# Side-chain swaps in a minibinder against a UspA domain protein

The target is a UspA domain protein from Prosthecochloris, possibly a single domain of a longer chain. The site combines a beta strand with neighboring helices and loops.

Target sequence: MKLLCAIDFSESTIDLIKSAEKLGTHCNATLVLAHVMPPDENEIEFQPIIEAHFKPRKKYYTEPDSTEKGDSVPILHNRKYQLLQTITEWLKEKGISSEISIVHGNEVDGIIEQAAKHETDMILLGSHGHKALYQLLIGSVCEGVLRKAAIPVVIVPKGNTKKNVAPPAQD

Starting minibinder, 84 residues: DKELIDFVKHLKKTGKPPKKISKKDAEFISGDEGPEEVRKKLKKAEKTAEKNDKVVLILAYDVEDENGEKKPNLVAFIVPKKYN

Predicted complex (target, then binder):
């Protein structure tokens, strides 16, 4: 069984990955860590908190402050790929095989394309920061994926992770 | 949660939902239900999960209606939130 994890690097990403690990263990599944890169993105807002949850060991972190100055698409793509690699290492320590997929374009179509390309059996989506579950279903990437998907879709709501995990670095 | 996992495995194998699921652990939402009933059932599942220090996972899957058109059903599973 192969599960597509649609990762947007939002605050919901942590809960999504933890749920995917649990499903992957119980289903004996592999994961595809799938990201659709939008055209005008210039930073990853939640990178430090995601790294803090999944970093397995001390690594030299040399990422320049250039994210505040607007990174080029290849640089931002490479940073997203490195972040996904951190997640794959965390999953590997949990006994879960995973692979990375990044495409460019429309988020809904990119998720559907990657699900088909990788022959996945199920799509996992995060909450995208929505508070109420009904709001997830009526206007967003979640609604678009539900309309187009030919395979089951699981929506993982945001958990209450901000207070009970390592505190985020703050200025 | 074993019940979510068994549901997914049954869907993959048969293309159909299992015939029996406990209402204690899930809220079923048919594709025939209007927006207000969907909202009420999701809110009920959210309140039940919050009261028990749990979270809701939503599974969406297609079923064919009498006209051969696909329509999504939803299941709101109430599962533990401890993913340390």
């Amino acid at each position: 069984m192969k599960l597509l994890c649609a990762i947007d690097f939002s605050e919901s990403t942590i809960d999504l990955i933890k749920s995917a690990e649990k499903l992957g263990t119980h289903c004996n599944a592999t994961l595809v860590l799938a990201h659709v890169m939008p055209p005008d993105e210039n930073e990853i807002e939640f990178q430090p908190i995601i790294e803090a949850h999944f970093k397995p060991r001390k690594k030299y972190y040399t990422e320049p402050d250039s994210t505040e100055k607007g990174d080029s698409v290849p640089i931002l793509h490479n940073r997203k790929y490195q972040l996904l690699q951190t997640i794959t290492e965390w999953l590997k320590e949990k006994g879960i095989s995973s692979e990375i997929s990044i495409v460019h374009g429309n988020e809904v179509d990119g998720i559907i394309e990657q699900a088909a390309k990788h022959e996945t059996d199920m799509i996992l989506l995060g909450s995208h920061g929505h508070k109420a579950l009904y709001q997830l279903l009526i206007g967003s990437v979640c609604e678009g994926v539900l309309r187009k998907a030919a395979i089951p879709v699981v929506i993982v709501p945001k958990g209450n992770t901000k207070k009970n995990v390592a505190p985020p670095a703050q200025d | 949660d074993k019940e979510l996992i068994d549901f997914v495995k049954h869907l993959k194998k048969t293309g159909k939902p299992p015939k029996k699921i406990s209402k204690k652990d899930a809220e079923f939402i048919s594709g025939d239900e209007g927006p207000e009933e969907v909202r009420k059932k999701l809110k009920k599942a959210e309140k039940t999960a919050e009261k028990n220090d749990k979270v809701v996972l939503i599974l969406a899957y297609d079923v064919e209606d009498e006209n051969g058109e696909k329509k999504p059903n939803l299941v709101a599973f109430i599962v533990p939130k401890k993913y340390n």

All structures and binding outcomes here are computed, not measured. Each variant is built on, and compared with, the best design so far, called the parent sequence.

## 1. D1M+R39E

Binder D1, at the N-terminus, has no consistent partner, while R39 in helix 2 rests against target Y134. What follows from swapping both?

Prediction: The variant is predicted to bind better and becomes the parent sequence. The binder shifts, its new methionine meets target L23 and H26, and position 39 lets go of Y134. Added hydrophobic contact may help, but neither swap is tested alone.

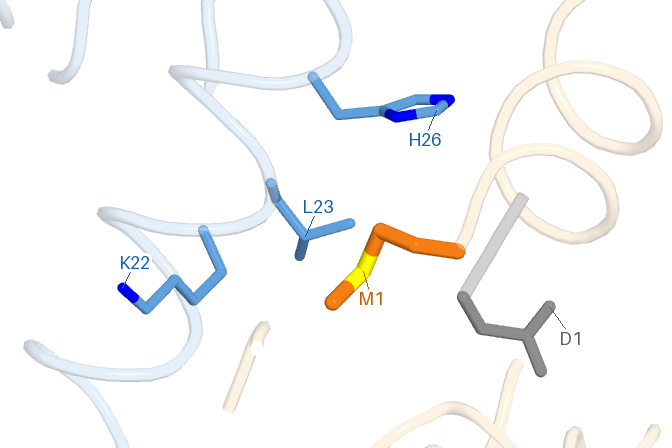
D1M beside target K22, L23 and H26, with the old side chain gray, the new one orange and target residues blue. Only one of the repeated predictions is pictured each time, with dashes for its possible hydrogen bonds; the text counts only contacts that most of the models share.

## 2. L4K

Binder L4, in helix 1, lies against target V154. How does lysine fare here?

Prediction: The swap is computed to be strongly unfavorable and is dropped. No reliable binding arrangement emerges, plausibly because a charge is costly to bury against a nonpolar surface.

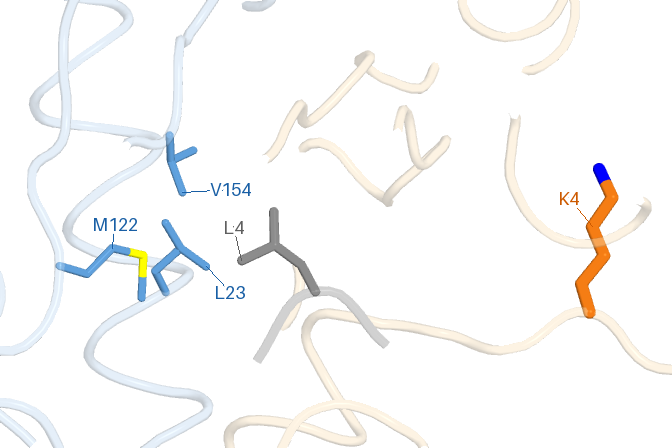
L4K overlaid on the parent's pose, with target L23, M122 and V154.

## 3. L11V+V56N

Binder L11 in helix 1 grazes target P152, and V56 in strand 2 makes a backbone hydrogen bond to target N160. What happens when the first shrinks and the second turns polar?

Prediction: This pair is predicted to bind far worse, so the parent stays. V11 has no regular partner, N56 lies against target L133, and several contacts elsewhere rearrange. Lost hydrophobic bulk or an amide beside leucine could each be responsible.

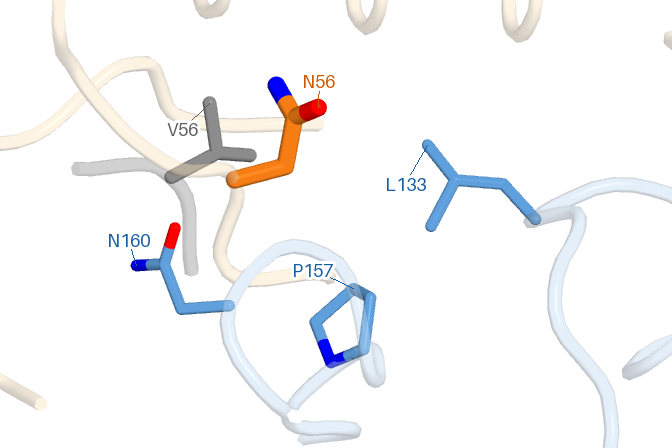
V56N with target L133, P157 and N160.

## 4. L42A

In helix 2, binder L42 touches target L133. What does trimming it to alanine do?

Prediction: Trimming is predicted to impair binding and is not kept. Alanine still reaches L133, but its lone methyl group probably covers less of it. Binder K9 and K70 also lose contacts.

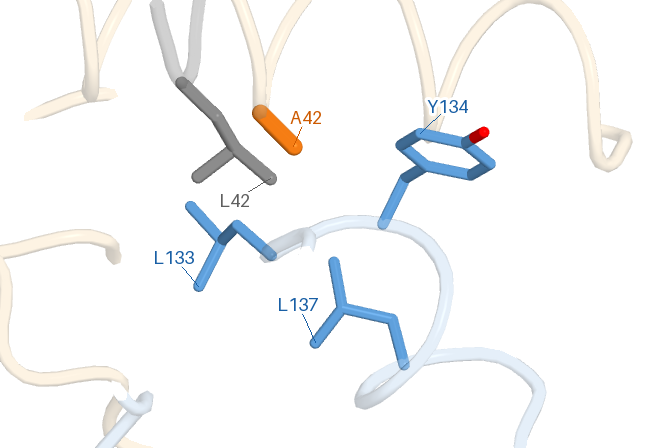
L42A with target L133, Y134 and L137.

## 5. P72K

Binder P72, in strand 3, only brushes target L137, L146 and R147. Does a long, charged side chain suit this spot?

Prediction: Lysine is computed to be favorable and joins the parent sequence. In a shifted pose, it lies along target L146 and hydrogen bonds to the backbone of L146 and A149. Its hydrocarbon stem likely supplies packing while its amino group reaches carbonyl oxygens, to which proline cannot donate a bond.

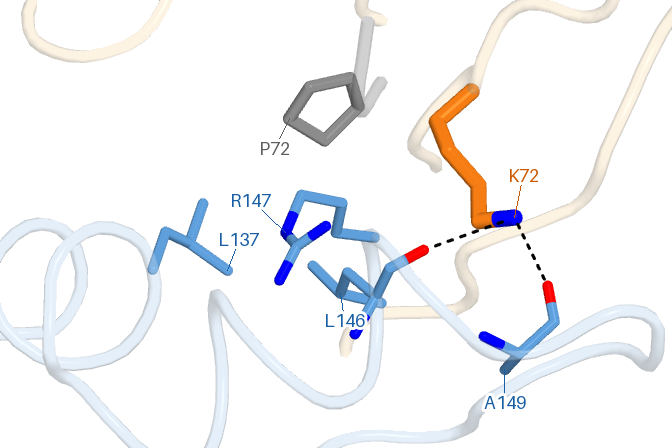
P72K with target L137, L146, R147 and A149.

## 6. L59A

Binder L59, in strand 2, makes glancing contact with target P152, V153 and V154. Does its size matter?

Prediction: Alanine is predicted to be deleterious, and leucine stays. A59 still skims V153 and V154 but not P152, and binder K12 loses its salt bridge to target D121. Leucine may support the packing around it, since its light direct contacts explain little.

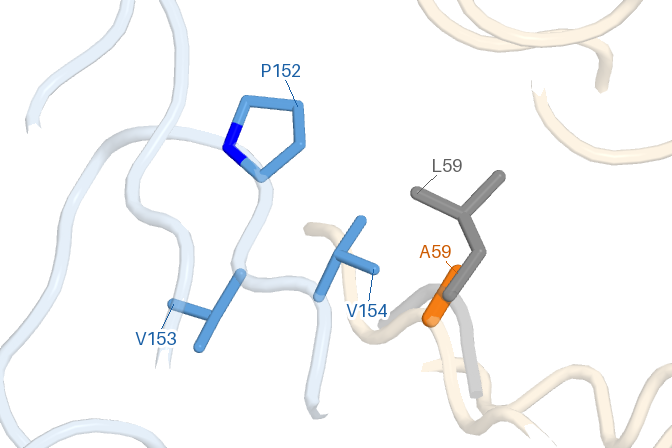
L59A with target P152, V153 and V154.

## 7. I58P+A60P

In strand 2, binder I58 and A60 form backbone-to-backbone hydrogen bonds with target I155 and V153, respectively. I58 also nestles against target L133 and I155. What do two prolines do?

Prediction: Together they are predicted to impair binding severely and are discarded. The binder can no longer be placed with confidence. Proline lacks an amide hydrogen and restricts the backbone, so disrupted strand pairing is the likely cause, though each swap's share is unknown.

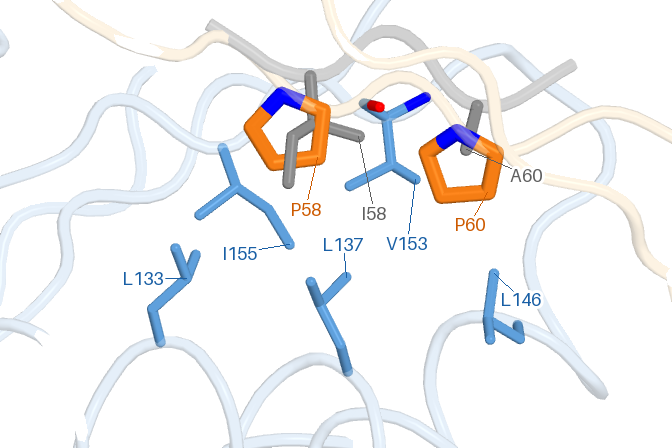
I58P+A60P with target L133, L137, L146, V153 and I155.

## 8. K12R+D53G

Binder K12, in helix 1, touches target M1 and forms a salt bridge with target D121. Binder D53, in a loop, has no lasting contact. How do arginine and glycine compare?

Prediction: The pair is predicted to be neutral and is not adopted. R12 keeps the same partners and the salt bridge, as its positive charge would suggest, and G53 remains unengaged.

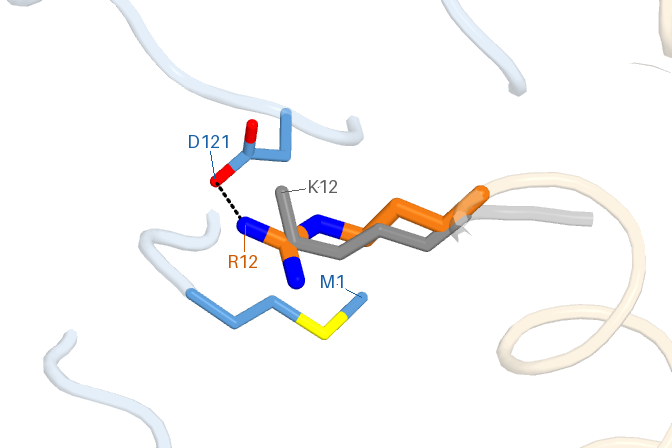
K12R with target M1 and D121.

## 9. E39D

In the current parent, binder E39 in helix 2 leans on target Y134. What if it is one methylene shorter?

Prediction: Binding is computed to be about the same, so glutamate remains. Aspartate also touches Y134, suggesting that this contact does not depend on exact length.

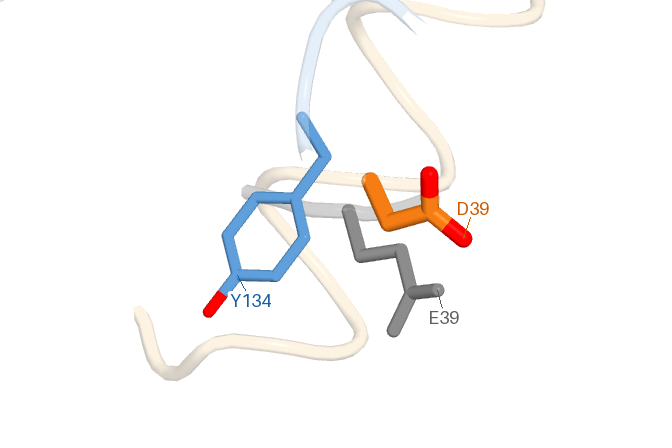
E39D with target Y134.

## 10. Y83E

Binder Y83, in the C-terminal loop, contacts target K18. What comes of trading the ring for an acid?

Prediction: The trade is predicted to be neutral, leaving the parent unchanged. E83 touches target K22 instead, so this probably flexible end seems to exchange one lysine neighbor for another.

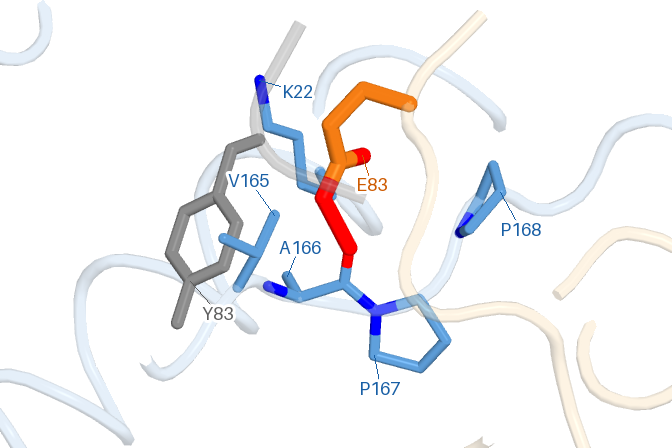
Y83E, with the parent overlaid on the new pose, near target K22, V165, A166, P167 and P168.

## 11. E46F

Binder E46, in helix 2, touches target L133 and hydrogen bonds to its backbone. How does phenylalanine do in its place?

Prediction: The swap is predicted to be beneficial and is carried forward. F46 contacts target L133 and L136, and the pose shifts, bringing binder F7 against target M122 and P152. The new hydrophobic packing seems to outweigh the losses, which include the hydrogen bond and binder K12's salt bridge.

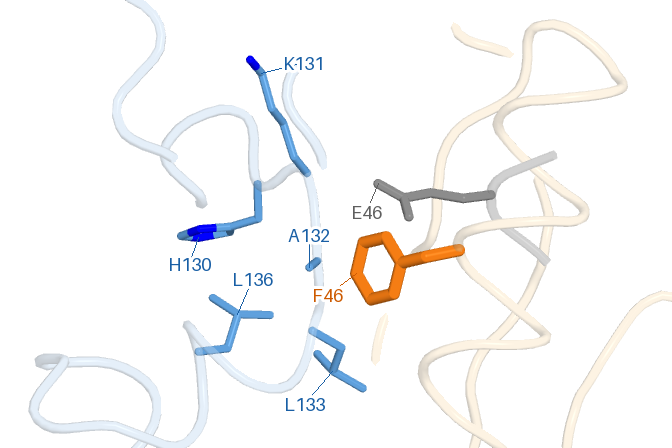
E46F with target H130, K131, A132, L133 and L136.

## 12. L4Q

Binder L4, in helix 1, now sits against both target L23 and V154. What does a polar but uncharged residue do here?

Prediction: Glutamine is computed to be highly unfavorable and is rejected. As with lysine, no dependable pose results. This suggests that the trouble extends beyond charge to burying a polar group.

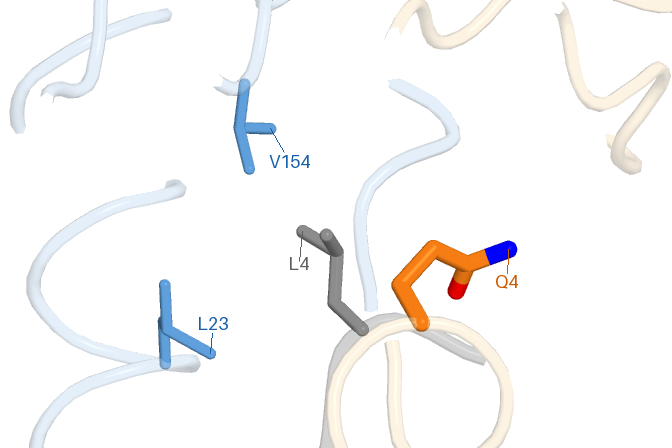
L4Q with target L23 and V154.

## 13. K12L+I58W

Binder K12 in helix 1 now touches target M1 and hydrogen bonds to the backbone of target C27. Binder I58 in strand 2 contacts target I155 and pairs with its backbone. What do leucine and tryptophan bring?

Prediction: The variant is predicted to bind much worse, and the parent stands. L12 touches target M1 and D121 without the hydrogen bond. W58 keeps its pairing and adds target L137 and P157, but binder F7 loses its contacts. The bulky ring may unsettle the fit, or leucine may sit poorly beside an acid; the two cannot be separated.

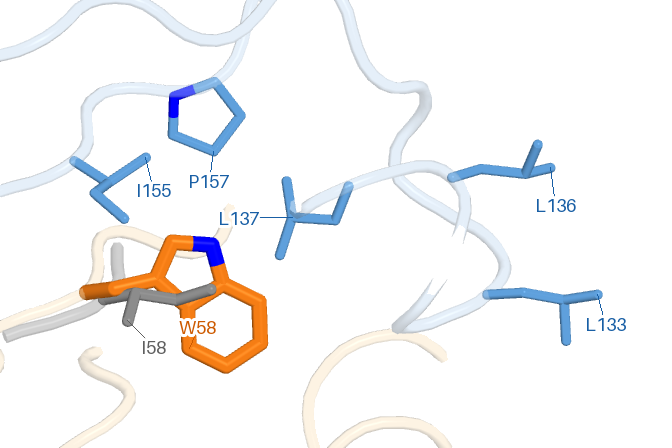
I58W with target L133, L136, L137, I155 and P157.

## 14. K43Y

Binder K43, in helix 2, lies against target Y134. What happens with a tyrosine there?

Prediction: The effect is computed to be neutral, and lysine is retained. Y43 makes no persistent contact, which suggests that the lysine's contact contributes little.

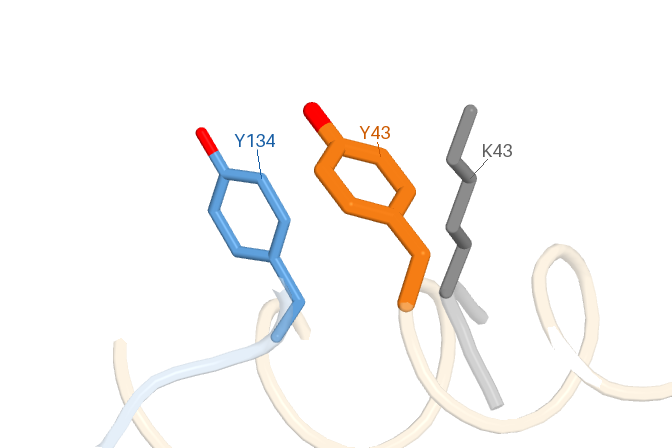
K43Y with target Y134.

## 15. D6E

Binder D6, in helix 1, has no stable partner on the target. Does a longer acid change anything?

Prediction: Binding is predicted to be essentially unchanged, and the swap is left out. E6 finds no partner either, consistent with a position outside the interface.

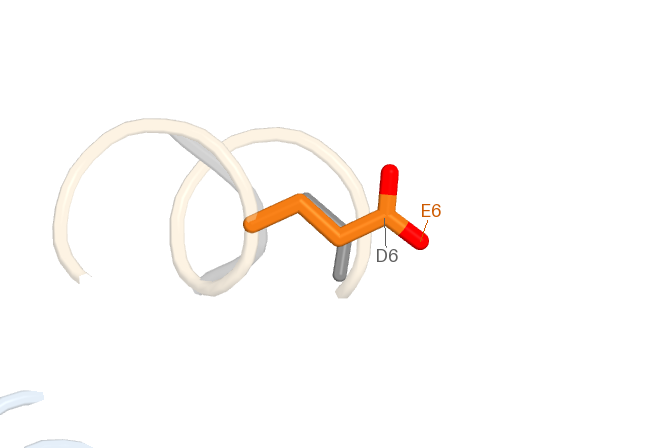
D6E, with no target residue near enough to draw.

## What the target wants

The best design carries D1M+R39E+E46F+P72K. It is predicted to bind far better than the start, with a confidently modelled interface.

Final sequence: MKELIDFVKHLKKTGKPPKKISKKDAEFISGDEGPEEVEKKLKKAFKTAEKNDKVVLILAYDVEDENGEKKKNLVAFIVPKKYN

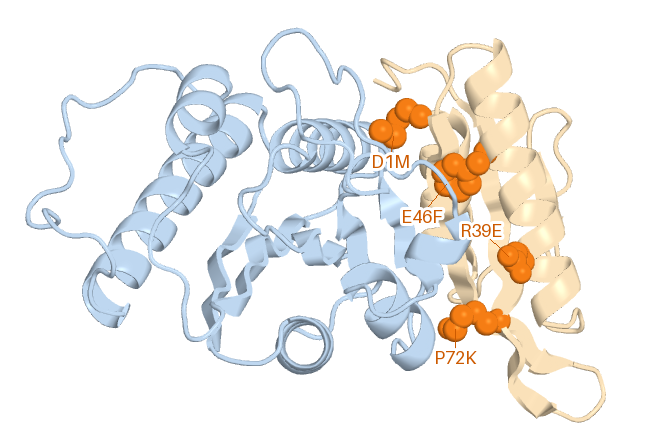
The final complex, with the target pale blue, the binder pale orange and side chains that differ from the start as orange spheres.

The predictions favor a paired strand flanked by hydrophobic packing. Binder positions 58 and 60 should keep backbones able to bond with target I155 and V153, with leucine preferred over alanine between them. Helix 1 presents a nonpolar face, in which L4, against target L23 and V154, tolerates neither lysine nor glutamine. Methionine at binder position 1 extends that face, though its predicted benefit is seen only together with R39E.

In helix 2, the predictions favor large hydrophobic side chains: L42 against target L133, and F46 against L133 and L136. At binder position 72 they favor lysine, which reaches the target backbone near A149. The swaps tried singly at binder positions 6, 39, 43 and 83 matter little, as does K12R+D53G.

The predictions argue against polar residues at position 4, alanine at 42 or 59, and a pair of prolines in strand 2. They also disfavor L11V+V56N and K12L+I58W as combinations.